The target is a bacterial ferritin-like domain-containing protein, or one domain of it: MNNSSLSLQDLFLDGLADIYYAENQLVRALPKMAKAANNEDLKKGFQSHLKETEGHVKKVEKIFGIFGEKAKAKKCHAIVGLLAEADEMASENKGETTLDAALIAAAQKVEHYEIGTYGTLHEWAILLENESAADLLQTILDEERAANDALTDLAKSGCNAAATEWAEDDHSDRLRSNKSNRGRCVRMST

The starting binder is a nanobody, numbered sequentially rather than by an antibody scheme: QVQLVESGGGLVQSGDSLRLSCTASGRILIYLAVGWYRQAPGKRRELVADINISGRAKYADSVKGRFTISRDNTKDTVYLQMNSLKPEDTAVYYCNARRKILDDNYWGKGTQVTVSS

A model of the two together, with the target as the first chain:
């Protein structure tokens, strides 16, 4: 007597098809993000993550094989929307000091989506008692976490500060240390 | 392959209105920036109006106040409402849909608009 129309394995394979689509879209997007970026370390970060993402496609294909299935993609509406937002942010900030900050913001939304998705698939693989699939998913998850941490480091090390530079040309903020060379928008009214 | 189809062109008199439609197979226009271009005989193709995925529009100076670009995401359709048409608006009008981050750039085959005086 089996009244289950949906199993955890069915849900797992459906989610795997969804992220398979998403990873293939990212393989297409990452070269464009690298080309758009101004900061050289950010460019290298996108290029390195392209290599990782290509590996993720292969690992996901291997996981399908572990379950006796052919790899198949299911349109991932989440990645399509995230990439549409990324495309708009890049277009709107083209030629601006804010571009790299915008690219990092868009990329981190994608990374958090992937971290959530792979974390979920990993837990389901454990519950399905499939150690081989769980190990592959853990490897991918670790790489996505590391990619997100690298983006945070780039943002903090200068890419976000560069986005404020035209405000400094207006003497807008400057530390109150007020070496005569600093932005003085605060004092414009005096 | 995404296929764009323009419709709504025709022959009209000066002062008339037309509405052009651009549709795509596969419910994809909601993720693409869409532009209307036109090419008159002997002229270069020029941008007429553009709408991004958030719905913000931009217009060529020659059509501001007369043309309106809009999108209906429930129908996967982008419209160009053309009011107060002039003979100089006579051209083949092309729909362009693009997503630069994925290197996607799609063109329709165009629809003729002819405005007689």
């Amino acid at each position: 007597m089996n009244n289950s129309s949906l199993s955890l394995q069915d849900l797992f394979l459906d989610g795997l098809a969804d992220i398979y689509y998403a990873e293939n879209q990212l393989v297409r997007a990452l070269p464009k993000m690298a080309k758009a970026a101004n900061n050289e370390d950010l460019k290298k970060g996108f290029q390195s993550h392209l290599k990782e993402t290509e590996g993720h496609v292969k690992k996901v294909e291997k996981i399908f094989g572990i379950f006796g299935e052919k790899a198949k993609a299911k349109k991932c509406h989440a990645i399509v929307g995230l990439l549409a937002e990324a495309d708009e942010m890049a277009s709107e900030n083209k030629g601006e000091t804010t571009l790299d900050a915008a690219l990092i913001a868009a990329a981190q939304k994608v990374e958090h989506y992937e971290i959530g998705t792979y974390g979920t698939l990993h837990e389901w693989a454990i519950l399905l008692e499939n150690e081989s699939a769980a190990d592959l998913l853990q490897t991918i998850l670790d790489e996505e976490r590391a990619a997100n941490d690298a983006l945070t480091d780039l943002a903090k090390s200068g890419c976000n500060a560069a986005a404020t530079e035209w405000a400094e040309d207006d003497h807008s903020d400057r530390l109150r240390s007020n070496k005569s060379n600093r932005g003085r928008c605060v004092r414009m009214s005096t | 392959q995404v296929q764009l189809v323009e419709s709504g062109g025709g022959l009209v008199q000066s002062g008339d209105s037309l509405r052009l439609s651009c549709t795509a197979s596969g419910r994809i226009l909601i993720y693409l920036a869409v532009g209307w271009y036109r090419q008159a005989p002997g002229k270069r193709r020029e941008l007429v109006a553009d709408i991004n995925i958030s719905g913000r529009a931009k217009y060529a100076d020659s059509v501001k106040g007369r043309f309106t670009i809009s999108r209906d995401n429930t129908k996967d359709t982008v419209y160009l409402q053309m009011n107060s048409l002039k003979p100089e608006d006579t051209a083949v009008y092309y729909c362009n849909a693009r997503r630069k981050i994925l290197d996607d750039n799609y063109w329709g085959k165009g629809t003729q608009v002819t405005v007689s005086s």

Nothing was tested at the bench, so every structure and every effect on binding is a model's prediction.

## Mutant 1: I30→E/I53→Q

Judged against the starting design, I30→E/I53→Q had a firmer predicted hold on the target. In CDR2, I53 had rested against target A84 and E88, with a backbone hydrogen bond to E88. Q53 instead hydrogen-bonded to target D87, plausibly because an amide suits an acidic surface. Binder I101 lost contact with target A29. Position 30, in CDR1, made no lasting contact either way, though the mutations' effects could not be separated. This mutant became the parent.

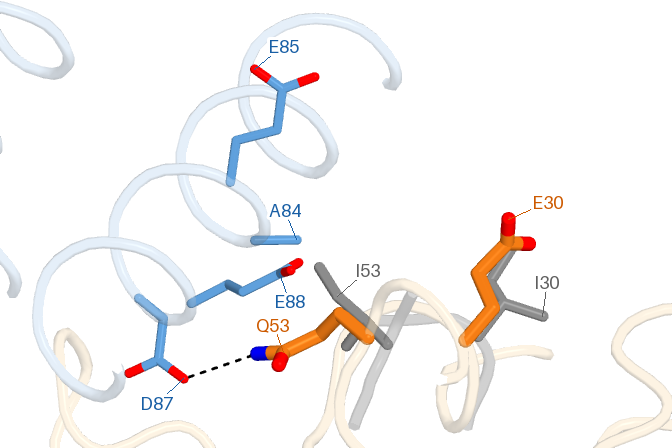
I53→Q and I30→E, with old side chains gray, new ones orange, and target A84, E85, D87 and E88 blue. Throughout, dashed lines are the polar contacts of just the one model drawn; some don't hold up in repeat predictions, and the text doesn't count them.

## Mutant 2: L102→I

L102→I was a predicted regression from the parent. In CDR3, L102 had touched target Q25, R28, A29 and L83. Isoleucine, which branches closer to the backbone, kept R28, A29 and the backbone hydrogen bond to R28, but missed Q25 and L83. Neighbouring binder I101 exchanged target A86 for L83. The altered packing may have been costly in this setting, and the parent stayed.

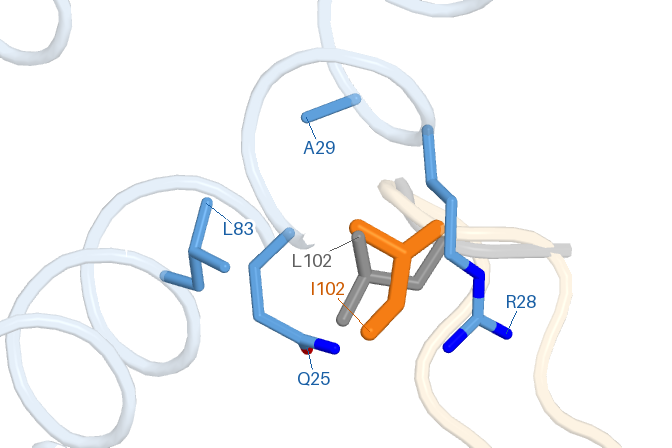
L102→I beside target Q25, R28, A29 and L83.

## Mutant 3: N52→S/Q53→L

With N52→S/Q53→L, the binder was expected to grip far more loosely than the parent. Binder N52 had hydrogen-bonded to target E88 and E92, whereas the shorter serine reached only E88. L53 traded the bond to target D87 for nonpolar contact with A84. Binder I101 gained target A29 and L83, but this apparently did not offset CDR2's losses. Neither mutation was kept.

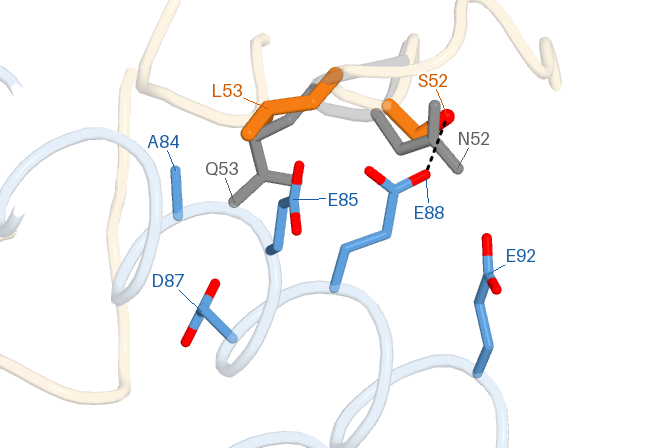
Q53→L and N52→S near target A84, D87, E88 and E92.

## Mutant 4: D104→E

The modelled hold of D104→E was neither firmer nor looser than the parent's. The longer acid preserved this CDR3 position's salt bridge with target R28, suggesting that the flexible arginine could accommodate either length. Elsewhere, binder N52 lost its hydrogen bond to target E88, and binder R99 no longer lay near the like-charged R28. D104 was retained.

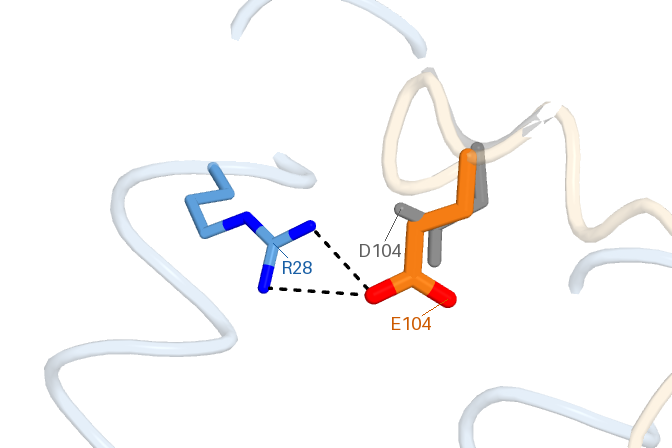
D104→E with target R28.

## Mutant 5: D103→F

D103→F brought a large predicted setback. In CDR3, D103 had lain against target K32 and formed a salt bridge with it. The mutant could not be placed reliably on the target, so its contacts were unknown. Removing the lysine's charged partner was a likely cause, and the parent stood.

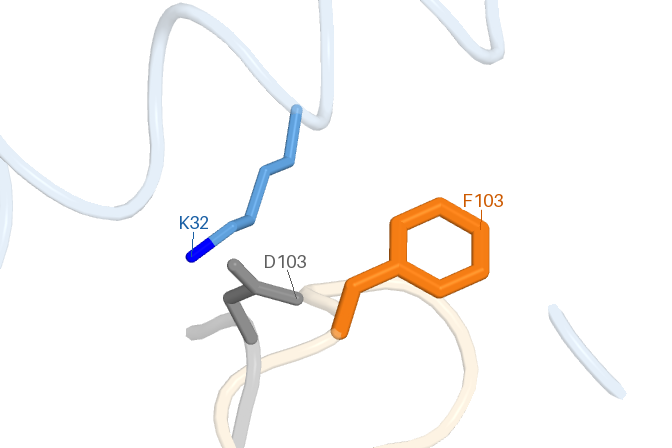
D103→F with target K32.

## Mutant 6: N52→H/I101→V

Once N52→H/I101→V was made, the predicted grip was much weaker than the parent's. Binder N52 had bonded to target E88 and E92, while I101 had nestled against target M33, A86 and D87, its backbone bonding to D87. No trustworthy binding arrangement emerged. Histidine may have fitted poorly, or valine may have left a gap, but the pair could not show which. Both were dropped.

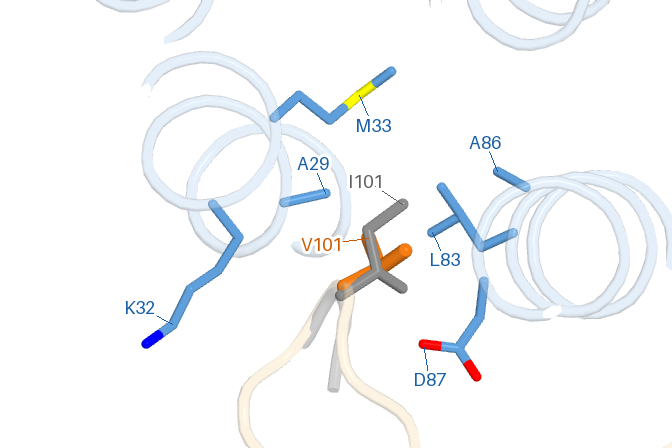
I101→V laid onto the parent's pose, near target M33, L83, A86 and D87.

## Mutant 7: Y31→F/D103→S

Against the parent, Y31→F/D103→S had a far looser computed hold. In CDR1, Y31 had covered target V80, G81 and A84, and phenylalanine kept its ring while removing the hydroxyl. Serine removed the charge that binder D103 had offered target K32. The mutant's placement was uncertain and it was discarded. The resemblance to D103→F pointed to the salt bridge, without clearing Y31→F.

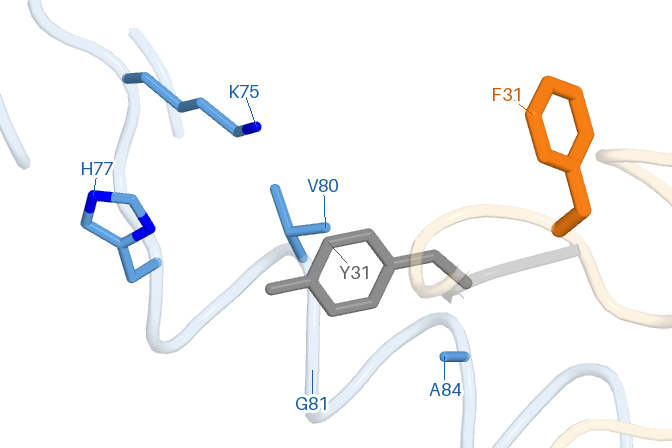
Y31→F superimposed on the parent's pose, near target V80, G81 and A84.

## Mutant 8: N52→R/L102→Y

N52→R/L102→Y was predicted to be a major step back, and was not kept. Arginine might seem a natural partner for target E88 and E92, but it is much longer than the asparagine that bonded to them. Tyrosine likewise added bulk where leucine had met target Q25, R28, A29 and L83. With no dependable model of the complex, poor fit at either site remained a guess.

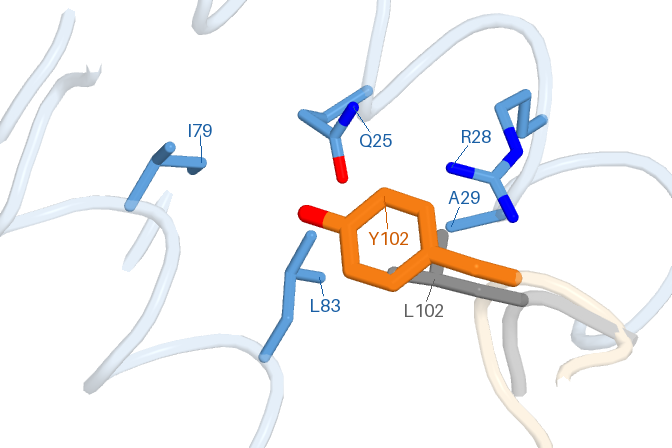
L102→Y laid onto the parent's pose, beside target Q25, R28, A29 and L83.

## Mutant 9: G26→Y/Q53→I

G26→Y/Q53→I was expected to grip much less tightly than the parent. In CDR1, G26 had only grazed target K75, and tyrosine found no stable partner. I53 recovered its original contacts with target A84 and E88 but gave up the bond to D87. Binder N52 lost its bond to E88, while I101 regained target A29. Losing glutamine again accompanied a decline, though replacing the flexible glycine may also have mattered. The parent remained.

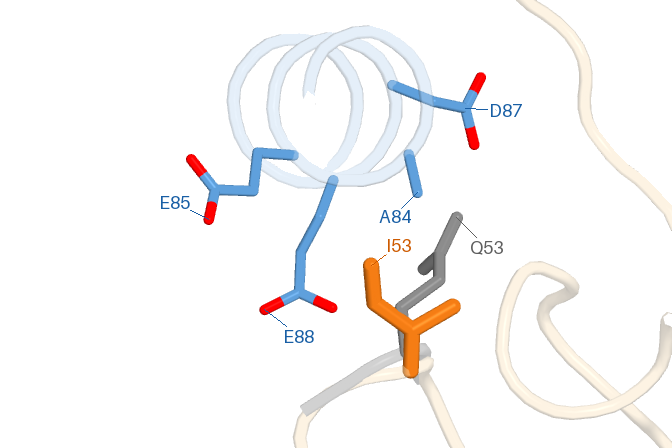
Q53→I near target A84, E85, D87 and E88.

## Mutant 10: Q53→V/K100→F

The modelled hold of Q53→V/K100→F was far looser than the parent's, and neither mutation went forward. Valine removed the amide that had bonded to target D87. In CDR3, K100 had bonded to D87 through its backbone while lying near target K94. Phenylalanine removed that like-charge pairing, yet the binder's position became too uncertain for contacts to explain the result.

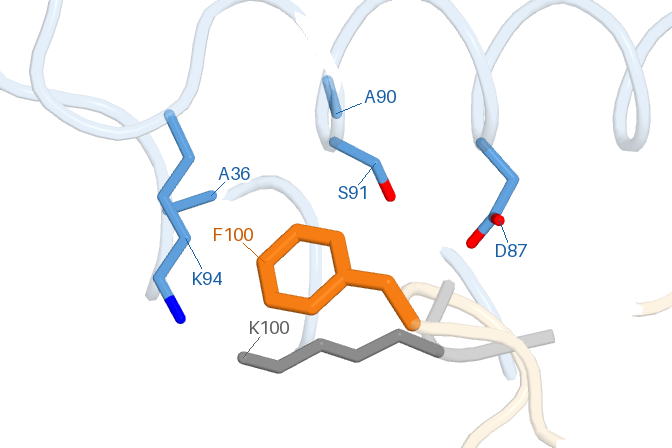
K100→F near target D87, A90, S91 and K94.

## Mutant 11: R99→M

R99→M was a predicted improvement on the parent. In CDR3, R99 had touched target D87 but carried its positive charge close to target R28. Methionine kept the D87 contact and added L83 and A84. A neutral, flexible side chain probably helped both by relieving repulsion and by covering nonpolar helix surface. This mutant became the parent.

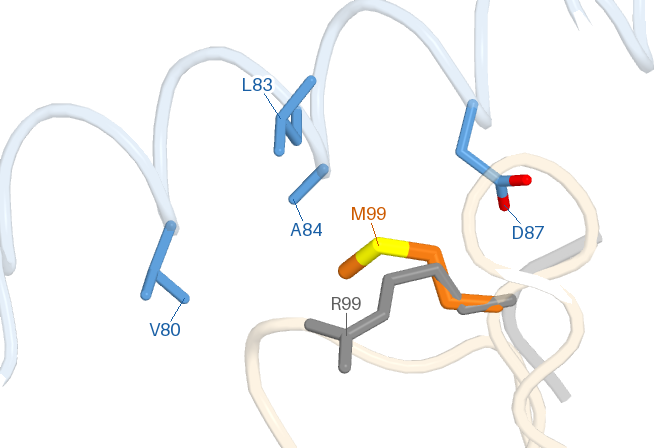
R99→M with target V80, L83, A84 and D87.

## Mutant 12: Q53→V

With Q53→V alone, the binder was expected to grip more loosely than the new parent. V53 made a backbone hydrogen bond to target E88 but none to D87, and binder N52 lost its bond to E88. This isolated change supported the inference that position 53 benefits from a polar side chain reaching D87. Glutamine stayed.

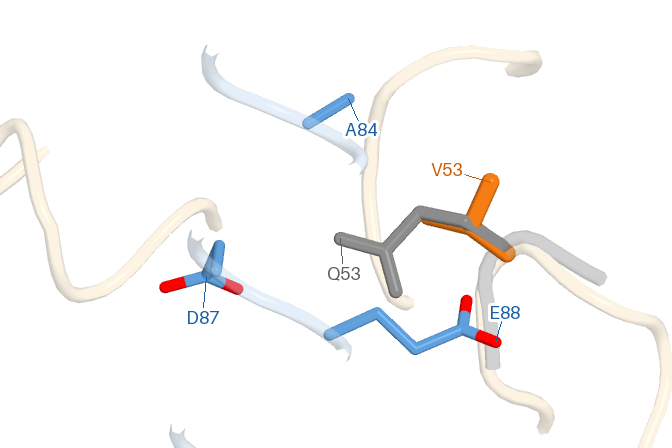
Q53→V beside target A84, D87 and E88.

## Mutant 13: N52→S/L102→I

Judged against the parent, N52→S/L102→I had a firmer predicted hold and took its place. S52 kept the contact and hydrogen bond with target E88 but lost E92. Around it, binder Q53 gained contact with E88, S54 gained a backbone bond to E88, and R56 settled against E92. I102 matched this parent's leucine, touching target R28, A29 and L83 and keeping the backbone bond to R28.

Both mutations had appeared in weaker mutants, but S52 now had Q53 beside it, and I102 shared its loop with M99. CDR2 may have seated more closely, although neither mutation could be credited alone.

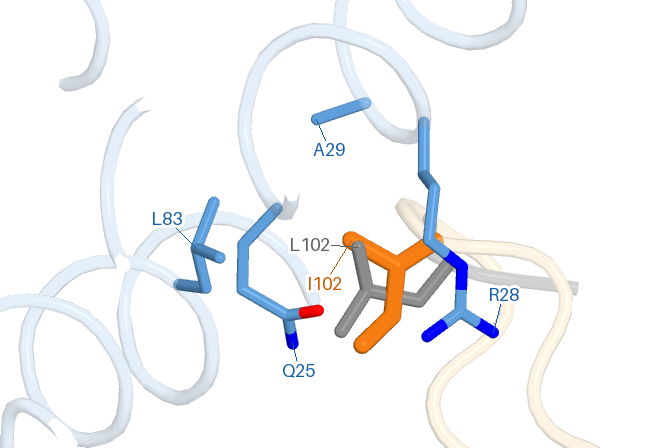
L102→I with target Q25, R28, A29 and L83.

## Mutant 14: Y31→D

Y31→D made essentially no predicted difference from the parent. Tyrosine had covered target V80, G81 and A84, while the small aspartate touched only V80. That the loss cost so little suggested the ring was not a main anchor. Y31 was retained.

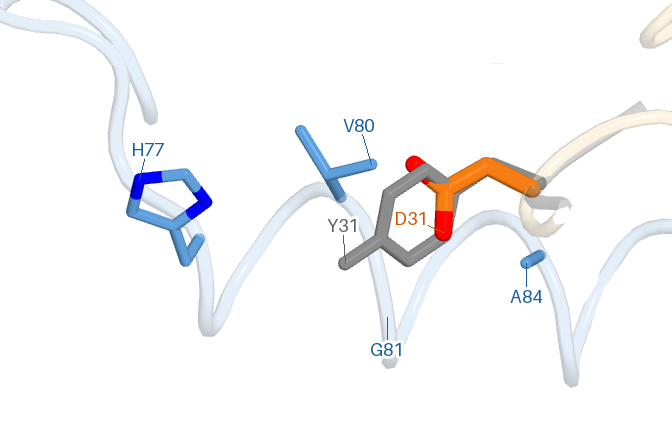
Y31→D near target H77, V80, G81 and A84.

## Mutant 15: I102→F/D104→S

Once I102→F/D104→S was made, the expected grip was looser than the parent's. F102 touched target A29, K32, M33, L83, A86 and D87, and its backbone bond moved from R28 to D87. Binder I101 left target M33 and A86 for A90 and S91, and K100 also met S91. S104 lost the salt bridge to R28 and found no replacement. CDR3 appeared to have slid along the target, and the new packing seemingly did not repay the lost anchoring. The parent was kept.

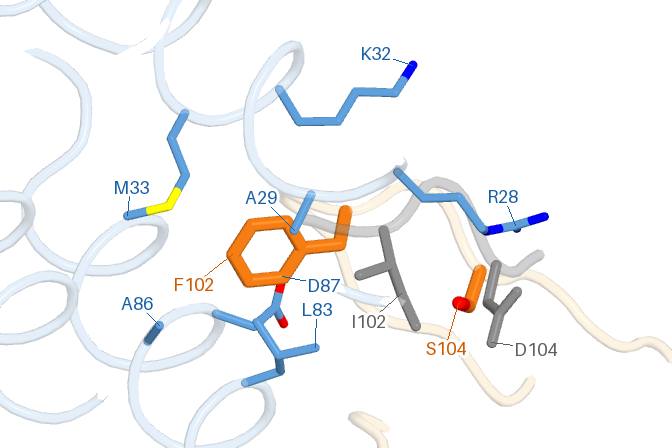
I102→F and D104→S near target R28, A29, K32, M33, L83, A86 and D87.

## What the target wants from a binder

The best design was mutant 13, carrying I30→E/N52→S/I53→Q/R99→M/L102→I: QVQLVESGGGLVQSGDSLRLSCTASGRILEYLAVGWYRQAPGKRRELVADISQSGRAKYADSVKGRFTISRDNTKDTVYLQMNSLKPEDTAVYYCNARMKIIDDNYWGKGTQVTVSS

It was predicted to bind far better than the starting nanobody, with a confidently modelled interface.

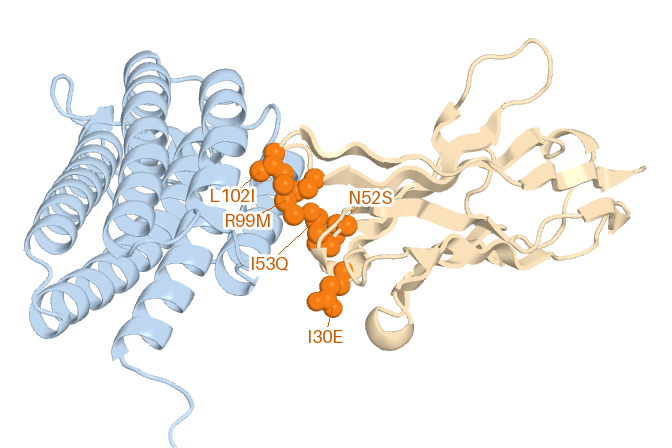
The final complex, with the target pale blue, the binder pale orange, and side chains that differ from the start as orange spheres.

The predictions favored a binder matched to a helical face with a nonpolar middle and oppositely charged flanks. On the acidic flank, they favored polar CDR2 residues: S52 and S54 bonding to target E88, Q53 bonding to D87, and R56 pairing with E92. Target D87 also engaged the backbone of binder K100 and I101.

In the middle, the preferred side chains were nonpolar and non-aromatic: binder M99 against target L83 and A84, I101 against M33 and A86, and I102 against A29 and L83, with its backbone bonded to R28. Whether leucine or isoleucine served better at 102 appeared to depend on the surrounding residues. On the basic flank, the predictions favored binder D103 facing target K32, and either acid at 104 facing R28. Position 31 tolerated a much smaller residue.

The predictions weighed against removing the acid at binder position 103, placing a hydrophobic residue at 53, or keeping arginine at 99. Bulky residues at 52, aromatics at 100 or 102, valine at 101 and serine at 104 also appeared only in weaker mutants, but always alongside another mutation, so those warnings were less certain.